The target was small ribosomal subunit protein bS6 from Candidatus Levybacteria.

Target sequence, possibly a single domain: MRKYQLTLVTKSSDSAKKKAIDSVKGMLKAAKIEKEEELGEKDLAYSIKRETKGFYTNYLFSADSLPAGFEKRLNADENVLRFLVIKL

Starting nanobody, numbered sequentially along its chain: QVQLQESGGGLVQPGGSLRLSCAASGSLSDVNINGWYRQVPGKERELVATILSPSSISFADSARGRFTISRGNAKNTVYLQMNNLKPEDTAVYYCWSVDLRVGIPPTWGQGTQVTVSS

Computed backbone of the complex, before any changes:
């Protein structure tokens, strides 16, 4: 098992946030999510996908490896503004 | 875009301690991800520790229990306290920062040498 950190920036509306978080948790269903911290809504330095604010959530999780295409799927998700995956 | 400068490296005996500092050229936002990587020549950089908030701190297994990471009150400095140092901790230590308000890629410092030798 490897430990990972995902910092996720989503659109701030409740429905967009929920859709993005549900998609992430669906991709991580074989992983163990050890911690979830909502950092809340923050202003962005410039607009992303017409959003001027983003909602920040941080995950610590354990898995044997990242799911195939994990970052590609996050890049393609219309509700995800930015993300960073760190292999611990 | 901020610039990062590490300091605090040096030669220390096994079991000793060092405190590394990473000074940013400007204020770091409350959603910057900061951390430390280290590199032994001929190997890939490996994570040591990250900090996003006081409650979102992560360590590599090799550092857990021996190292701590924190930010200074002014939020323009990141510290790595390294205790009970071992020869295998010998490496160049790099500070890095990502500001997700602005975007990717990460900013890296130039590195500071830590040598643990009797």
């Amino acid at each position: 098992m490897r430990k990972y950190q995902l910092t996720l920036v989503t659109k701030s509306s409740d429905s967009a946030k929920k859709k993005a978080i549900d998609s992430v948790k669906g991709m991580l269903k074989a992983a163990k999510i050890e911690k979830e911290e909502e950092l809340g809504e923050k202003d962005l330095a410039y607009s992303i996908k017409r959003e001027t604010k983003g909602f920040y959530t941080n995950y610590l999780f354990s898995a044997d490896s990242l799911p195939a295409g994990f970052e590609k799927r996050l890049n393609a998700d219309e509700n995800v503004l930015r993300f960073l995956v760190i292999k611990l | 875009q901020v610039q990062l400068q590490e300091s605090g490296g040096g030669l220390v005996q096994p079991g000793g301690s060092l405190r590394l500092s990473c000074a940013a050229s400007g204020s770091l936002s409350d959603v910057n991800i900061n951390g430390w990587y280290r590199q032994v020549p001929g190997k890939e950089r490996e994570l040591v520790a990250t900090i996003l908030s006081p409650s979102s701190i992560s360590f590599a297994d090799s550092a857990r229990g021996r190292f701590t990471i924190s930010r200074g009150n002014a939020k323009n400095t990141v510290y790595l306290q390294m205790n009970n140092l071992k020869p295998e901790d010998t490496a160049v230590y790099y500070c890095w920062s990502v500001d997700l308000r602005v975007g990717i890629p990460p900013t890296w410092g130039q590195g500071t040498q830590v040598t643990v030798s009797s």

All structures and binding effects described here were computed, not measured.

The first trial took the starting nanobody as its parent and swapped I to V at position 33 (CDR1), I to T at 57 (CDR2) and V to I at 102 (CDR3). The combination was predicted to be affinity-neutral. The shorter V33 kept the target's L84 but lost T7, and the binder's L100 lost target V9. Position 57 gave up only a faint contact, while I102 added a backbone hydrogen bond to target Y46. Gains and losses may have cancelled, and the parent was kept.

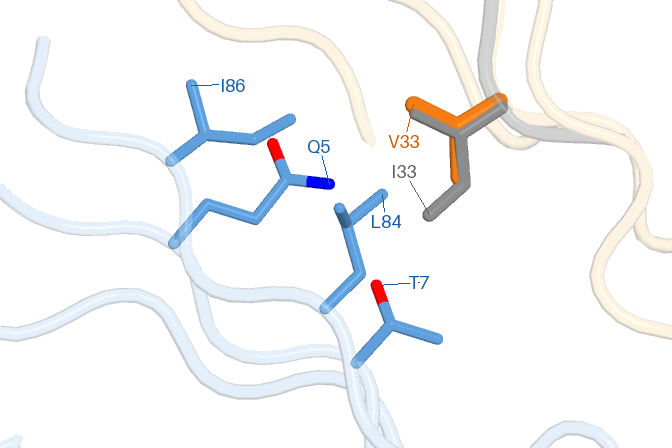
I to V at binder position 33 near target T7 and L84, with the old side chain gray, the new one orange and target residues blue. The close-ups each come from a single predicted structure, whose polar contacts are dashed; the description keeps to bonds found in a majority of the models.

The next trial swapped S to H at 53 and S to Y at 56 in CDR2, with L to Y at 100 in CDR3. Computed affinity declined. In the parent, both serines hydrogen-bonded to target E37, and L100 lay against target T7 and V9 while its backbone bonded to R82. The variant could not be placed reliably, so crowding by three rings was only a possible explanation.

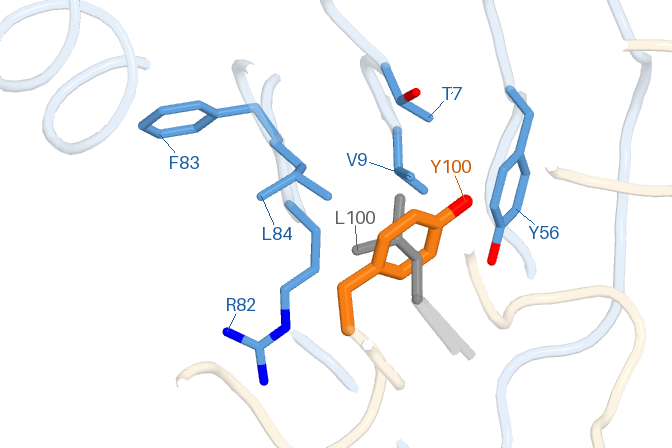
L to Y at binder position 100, with target T7, V9, Y56 and R82.

T to R at 50 in CDR2 was tried with V to A at 102 and G to R at 103 in CDR3. Predicted binding was impaired. T50 had offered a hydroxyl to target Q5 and a nonpolar surface to I86, and positions 102 and 103 lay by target R82. Long, cationic side chains might have suited neither site, but the modelled complex was too uncertain to tell.

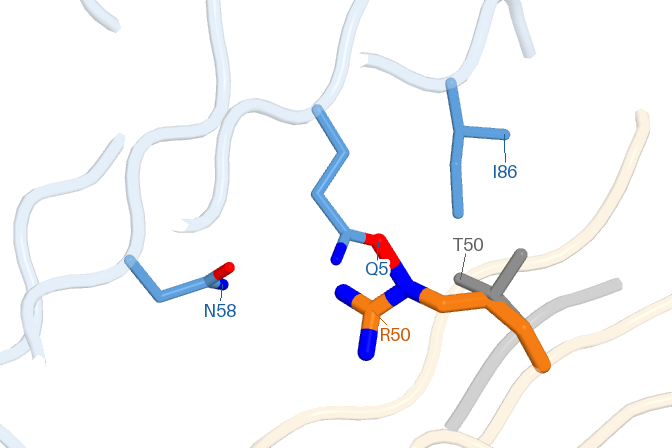
T to R at binder position 50, with target Q5, N58 and I86.

Another trial swapped D to S at 30 in CDR1, S to G at 53 and S to L at 58 in CDR2. The variant was predicted to engage the target about as strongly as the parent did. The salt bridge to target K42 became a hydrogen bond, and G53 let go of E37. L58 traded a hydrogen bond to target Q5 for hydrophobic contact with L60, keeping L88. None of the lost polar contacts appeared indispensable in this combination, which was not carried forward.

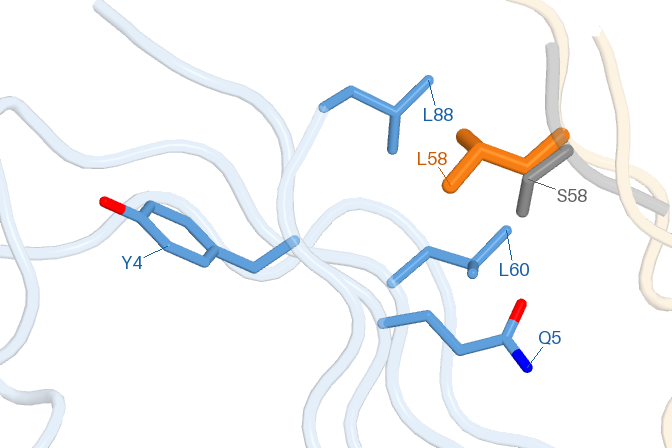
S to L at binder position 58, with target Q5, L60 and L88.

I to L at 33 came with L to A at 100 and V to I at 102. The binder's modelled hold on the target was weaker, and its placement was uncertain. Since I102 had been tolerated earlier, suspicion fell on the other swaps. Alanine would leave much of the space beside target T7 and V9 empty, and leucine would shift the branching of the side chain facing T7 and L84.

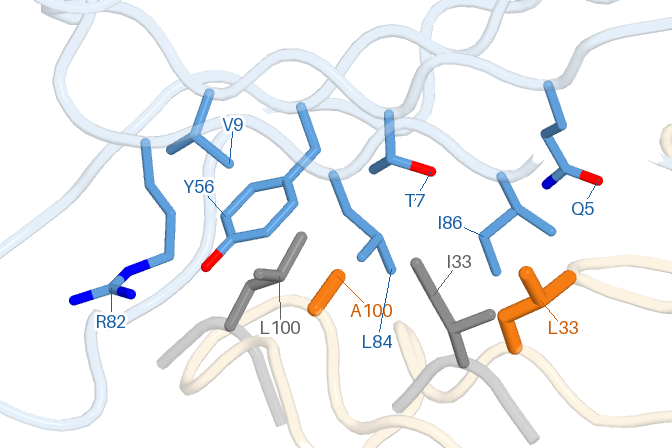
L to A at binder position 100 and I to L at 33, with target T7, V9 and L84.

The following trial swapped L to I at 52 in CDR2, and V to E at 98 and V to Y at 102 in CDR3. It was computed to be an affinity-neutral change, and the parent stayed. I52 still rested against target L39 and N58, and E98 still met L84, presumably through its aliphatic stem. Y102 added contact with target A45 and kept the backbone bond to R82, an interaction that needs no particular side chain. The binder's T50 lost touch with target I86.

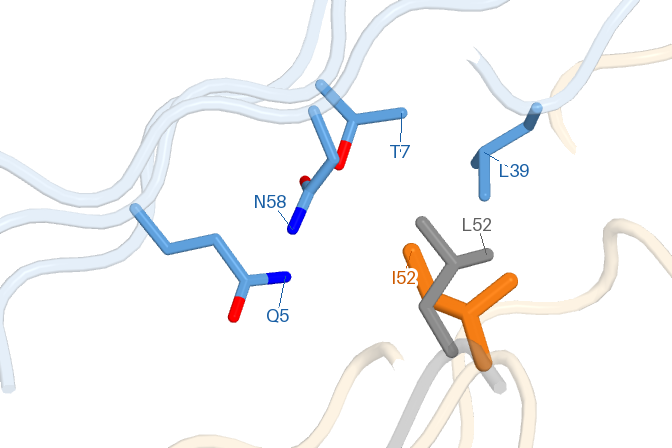
L to I at binder position 52, with target L39 and N58.

S to R at 56, S to D at 58 and L to F at 100 were tried together. Predicted affinity fell. Arginine might in principle have paired with target E37, but no dependable arrangement of the complex emerged. The swaps replaced two small hydrogen-bonding residues with charged ones and put a rigid ring beside target T7 and V9, and any of these could have been responsible.

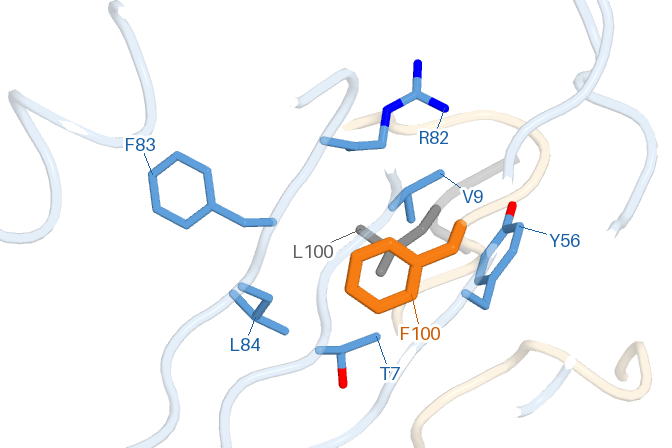
L to F at binder position 100, with target T7, V9, Y56 and R82.

A trial within CDR2 swapped L to H at 52, S to T at 53 and S to R at 55. Modelled binding was impaired. The parent's L52 had covered target L39, and both serines had bonded to E37. The new contacts could not be established, though histidine would be a more polar partner for L39, and arginine would bring positive charge toward target K35.

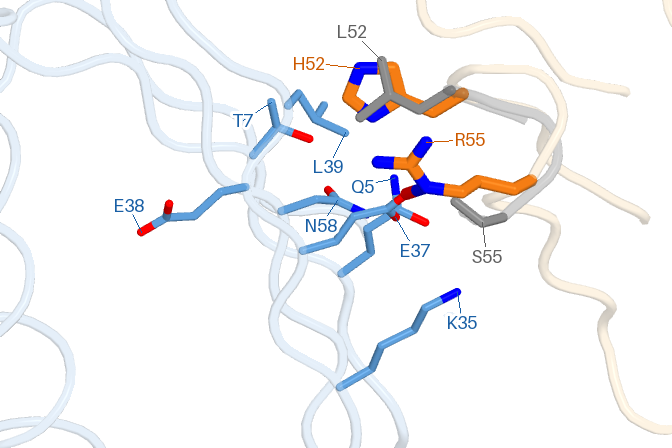
L to H at binder position 52 and S to R at 55, with target K35, E37, L39 and N58.

Next came I to T at 33, S to V at 53 and W to T at 96 in CDR3. The variant was expected to engage the target about as strongly as the parent, which was retained. T33 held target L84 but lost T7, and V53 exchanged the bond to E37 for contact with L39. T96 no longer reached target L84 or I86, while the binder's L100 gained F83. Even the large tryptophan thus seemed replaceable, perhaps because new nonpolar contacts compensated.

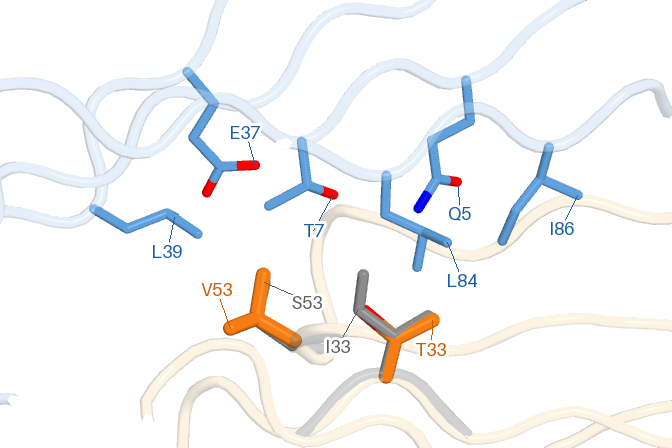
I to T at binder position 33 and S to V at 53, with target T7, E37, L39 and L84.

L to W at 100 was paired with G to E at 103. The predicted hold on the target was weaker. Glutamate near target R82 offered a possible salt bridge, but the complex could not be modelled with confidence. Every replacement of L100, smaller or aromatic, had now accompanied a decline. This suggested a site fitted to leucine, although no trial had changed it alone.

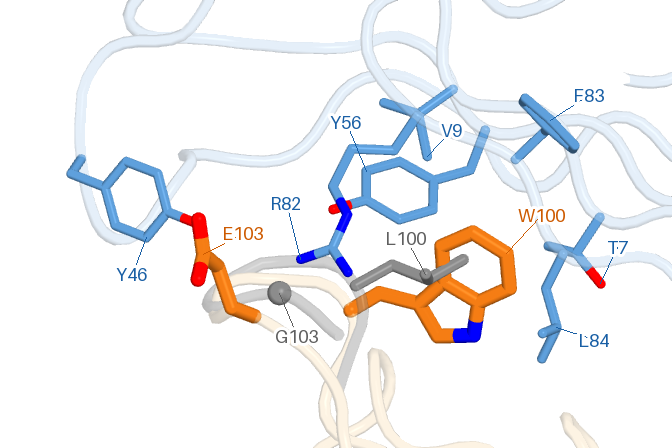
L to W at binder position 100 and G to E at 103, with target T7, V9, Y46 and R82.

The next trial swapped I to G at 33 and L to Q at 52. Together they were predicted to be strongly affinity-reducing. Glycine removed the side chain that had met target T7 and L84, and glutamine replaced the hydrocarbon beside L39 with a polar amide. No trustworthy placement was found, but losing two hydrophobic contacts with the target's strands was a plausible cause.

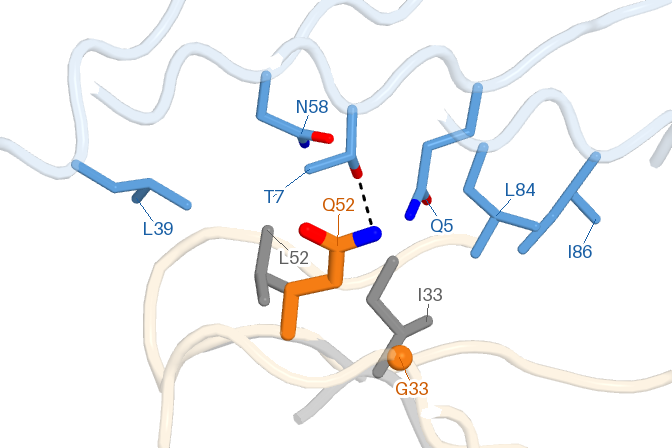
L to Q at binder position 52 and I to G at 33, with target T7, L39, N58 and L84.

S to G at 58 was then tried alone. Computed affinity improved greatly, and the variant became the parent. Serine had hydrogen-bonded to target Q5 and leaned on L88, whereas glycine only grazed them. The binder's framework R64 gained contact with target K3, but I33 lost L84 and S55 lost its bond to E37. These contacts did not explain the gain. Glycine may have let the backbone relax or the binder settle more favorably.

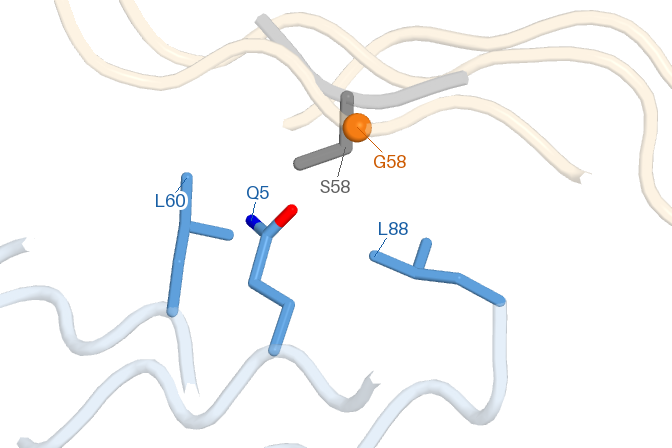
S to G at binder position 58, with target Q5, L60 and L88.

On this parent, V to L at 31 in CDR1 was combined with G to M at 58 and G to E at 103. Predicted binding was severely impaired. L31 kept target K42 and Y56, and E103 merely brushed R82. M58 spread over target Q5, L60 and L88, and the binder's D61 gained a salt bridge to K3, while framework L47 lost I86 and R64 lost K3. Giving up the favorable G58 probably contributed, despite the added contacts.

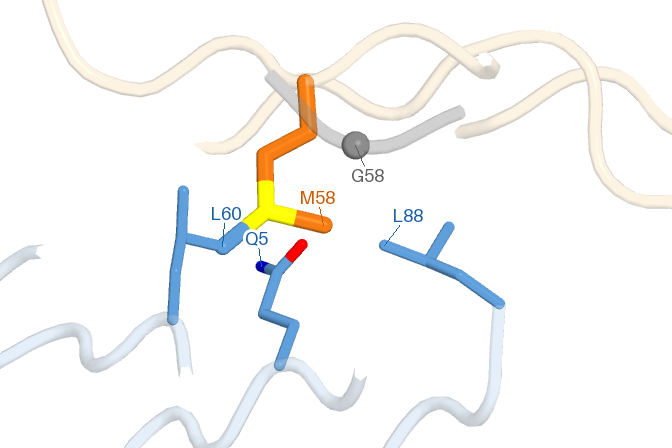
G to M at binder position 58, with target Q5, L60 and L88.

T to A at 50 was paired with I to S at 104 in CDR3. The variant was predicted to engage the target far less strongly than the parent did. Lacking a hydroxyl, A50 lost the bond to target Q5 and scarcely reached I86. S104 gave up only a marginal contact with target L84, so the threonine seemed the likelier loss. A restored bond from the binder's S55 to target E37 did not make up the difference.

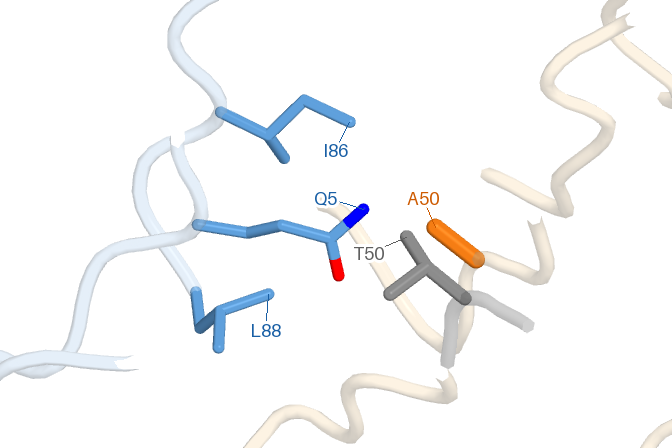
T to A at binder position 50, with target Q5, I86 and L88.

Another trial swapped I to V at 33, L to I at 52 and S to E at 55. The modelled hold on the target was stronger, and all three were carried forward. V33 touched both target T7 and L84, where I33 now reached only T7, and I52 preserved L39 and N58. Position 55 went from fleeting contact to a backbone hydrogen bond with target K35, whose charge would also suit glutamate. V33 and I52 had each appeared in neutral combinations on the earlier parent, but no swap could be credited individually.

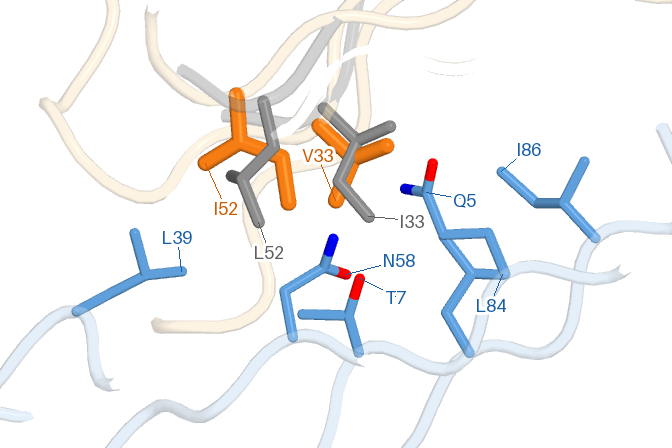
L to I at binder position 52 and I to V at 33, with target T7, L39, N58 and L84.

P to R at 105 and P to Y at 106 followed in CDR3. The pair was predicted to be affinity-enhancing and gave the new parent. Neither proline had made a lasting contact with the target. R105 made none either, and Y106 only skimmed L84 and I86. However, the binder's L100 and I104 gained contact with target R82, while L100 lost V9 and V102 lost A45. Removing two rigid prolines may have allowed the loop to reseat.

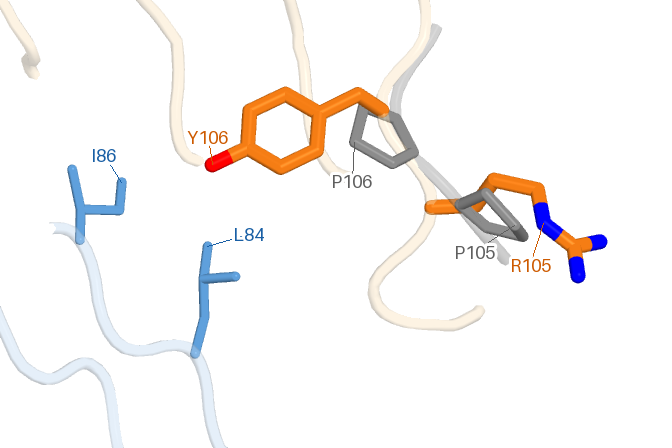
P to Y at binder position 106 and P to R at 105, with target L84 and I86.

I to Q at 52, S to N at 53 and S to Y at 56 were tried together. Expected affinity declined sharply. Q52 formed hydrogen bonds to target T7 and N58 but abandoned L39, and N53 lost E37. Y56 of the binder lay across target K35, E37, N58 and Y59 and bonded to the E37 backbone, replacing serine's bonds to E37 and N58. The broader contact apparently could not repay the loss of hydrophobic cover and compact hydrogen bonds.

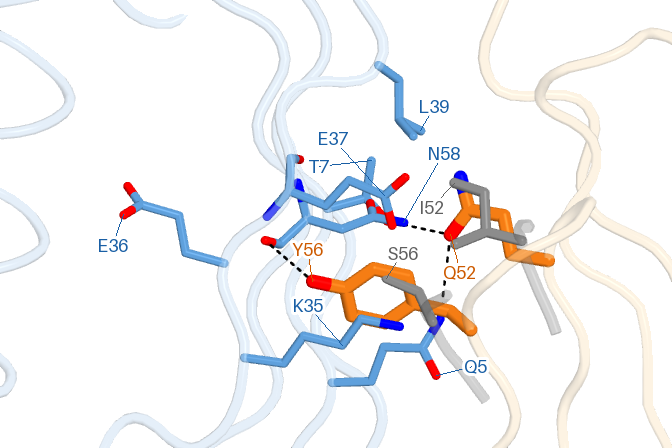
S to Y at binder position 56 and I to Q at 52, with target T7, K35, E37, L39 and N58.

I to V at 52 was combined with R to Y at 101 in CDR3. Computed binding was greatly impaired. The shorter V52 reached target N58 but not L39. Y101 kept the backbone pairing with target A45 and gained D43, but lost the backbone bond to R82, from which the binder's L100 and I104 also withdrew. Either the uncovered L39 or the loosened CDR3 could have accounted for the drop.

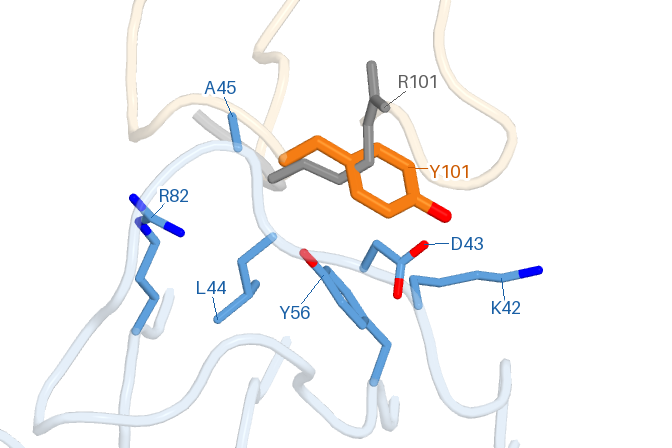
R to Y at binder position 101, with target D43, A45 and R82.

The best design overall, predicted to bind far better than the start, carried V33, I52, E55, G58, R105 and Y106: QVQLQESGGGLVQPGGSLRLSCAASGSLSDVNVNGWYRQVPGKERELVATIISPESIGFADSARGRFTISRGNAKNTVYLQMNNLKPEDTAVYYCWSVDLRVGIRYTWGQGTQVTVSS

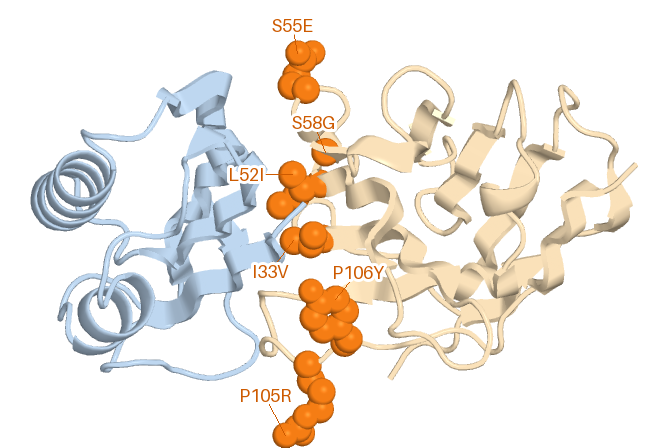
The final complex, with the target pale blue, the binder pale orange and side chains differing from the start as orange spheres.

The predictions favored a binder that met the target's strands with moderately sized side chains: leucine or isoleucine at 52 to reach L39, valine at 33 against L84, and threonine at 50 for both Q5 and I86. Glycine at 58 was the only swap shown to help on its own. In the confidently modelled final complex, the binder's S53 and S56 bonded to target E37, while D30 and E55 formed salt bridges with K42 and K35, although positions 30 and 53 had tolerated some change.

In CDR3, the predictions favored leucine at 100, against target T7, Y56 and R82, and arginine at 101, with the backbone of residues 100 to 102 bonding to target A45, Y46, Y56 and R82. They also favored replacing the prolines at 105 and 106. With the caution that most swaps came in groups, they argued against aromatics or alanine at 100, polar or shorter residues at 52, bulk at 56, glycine at 33, and the loss of T50 or G58.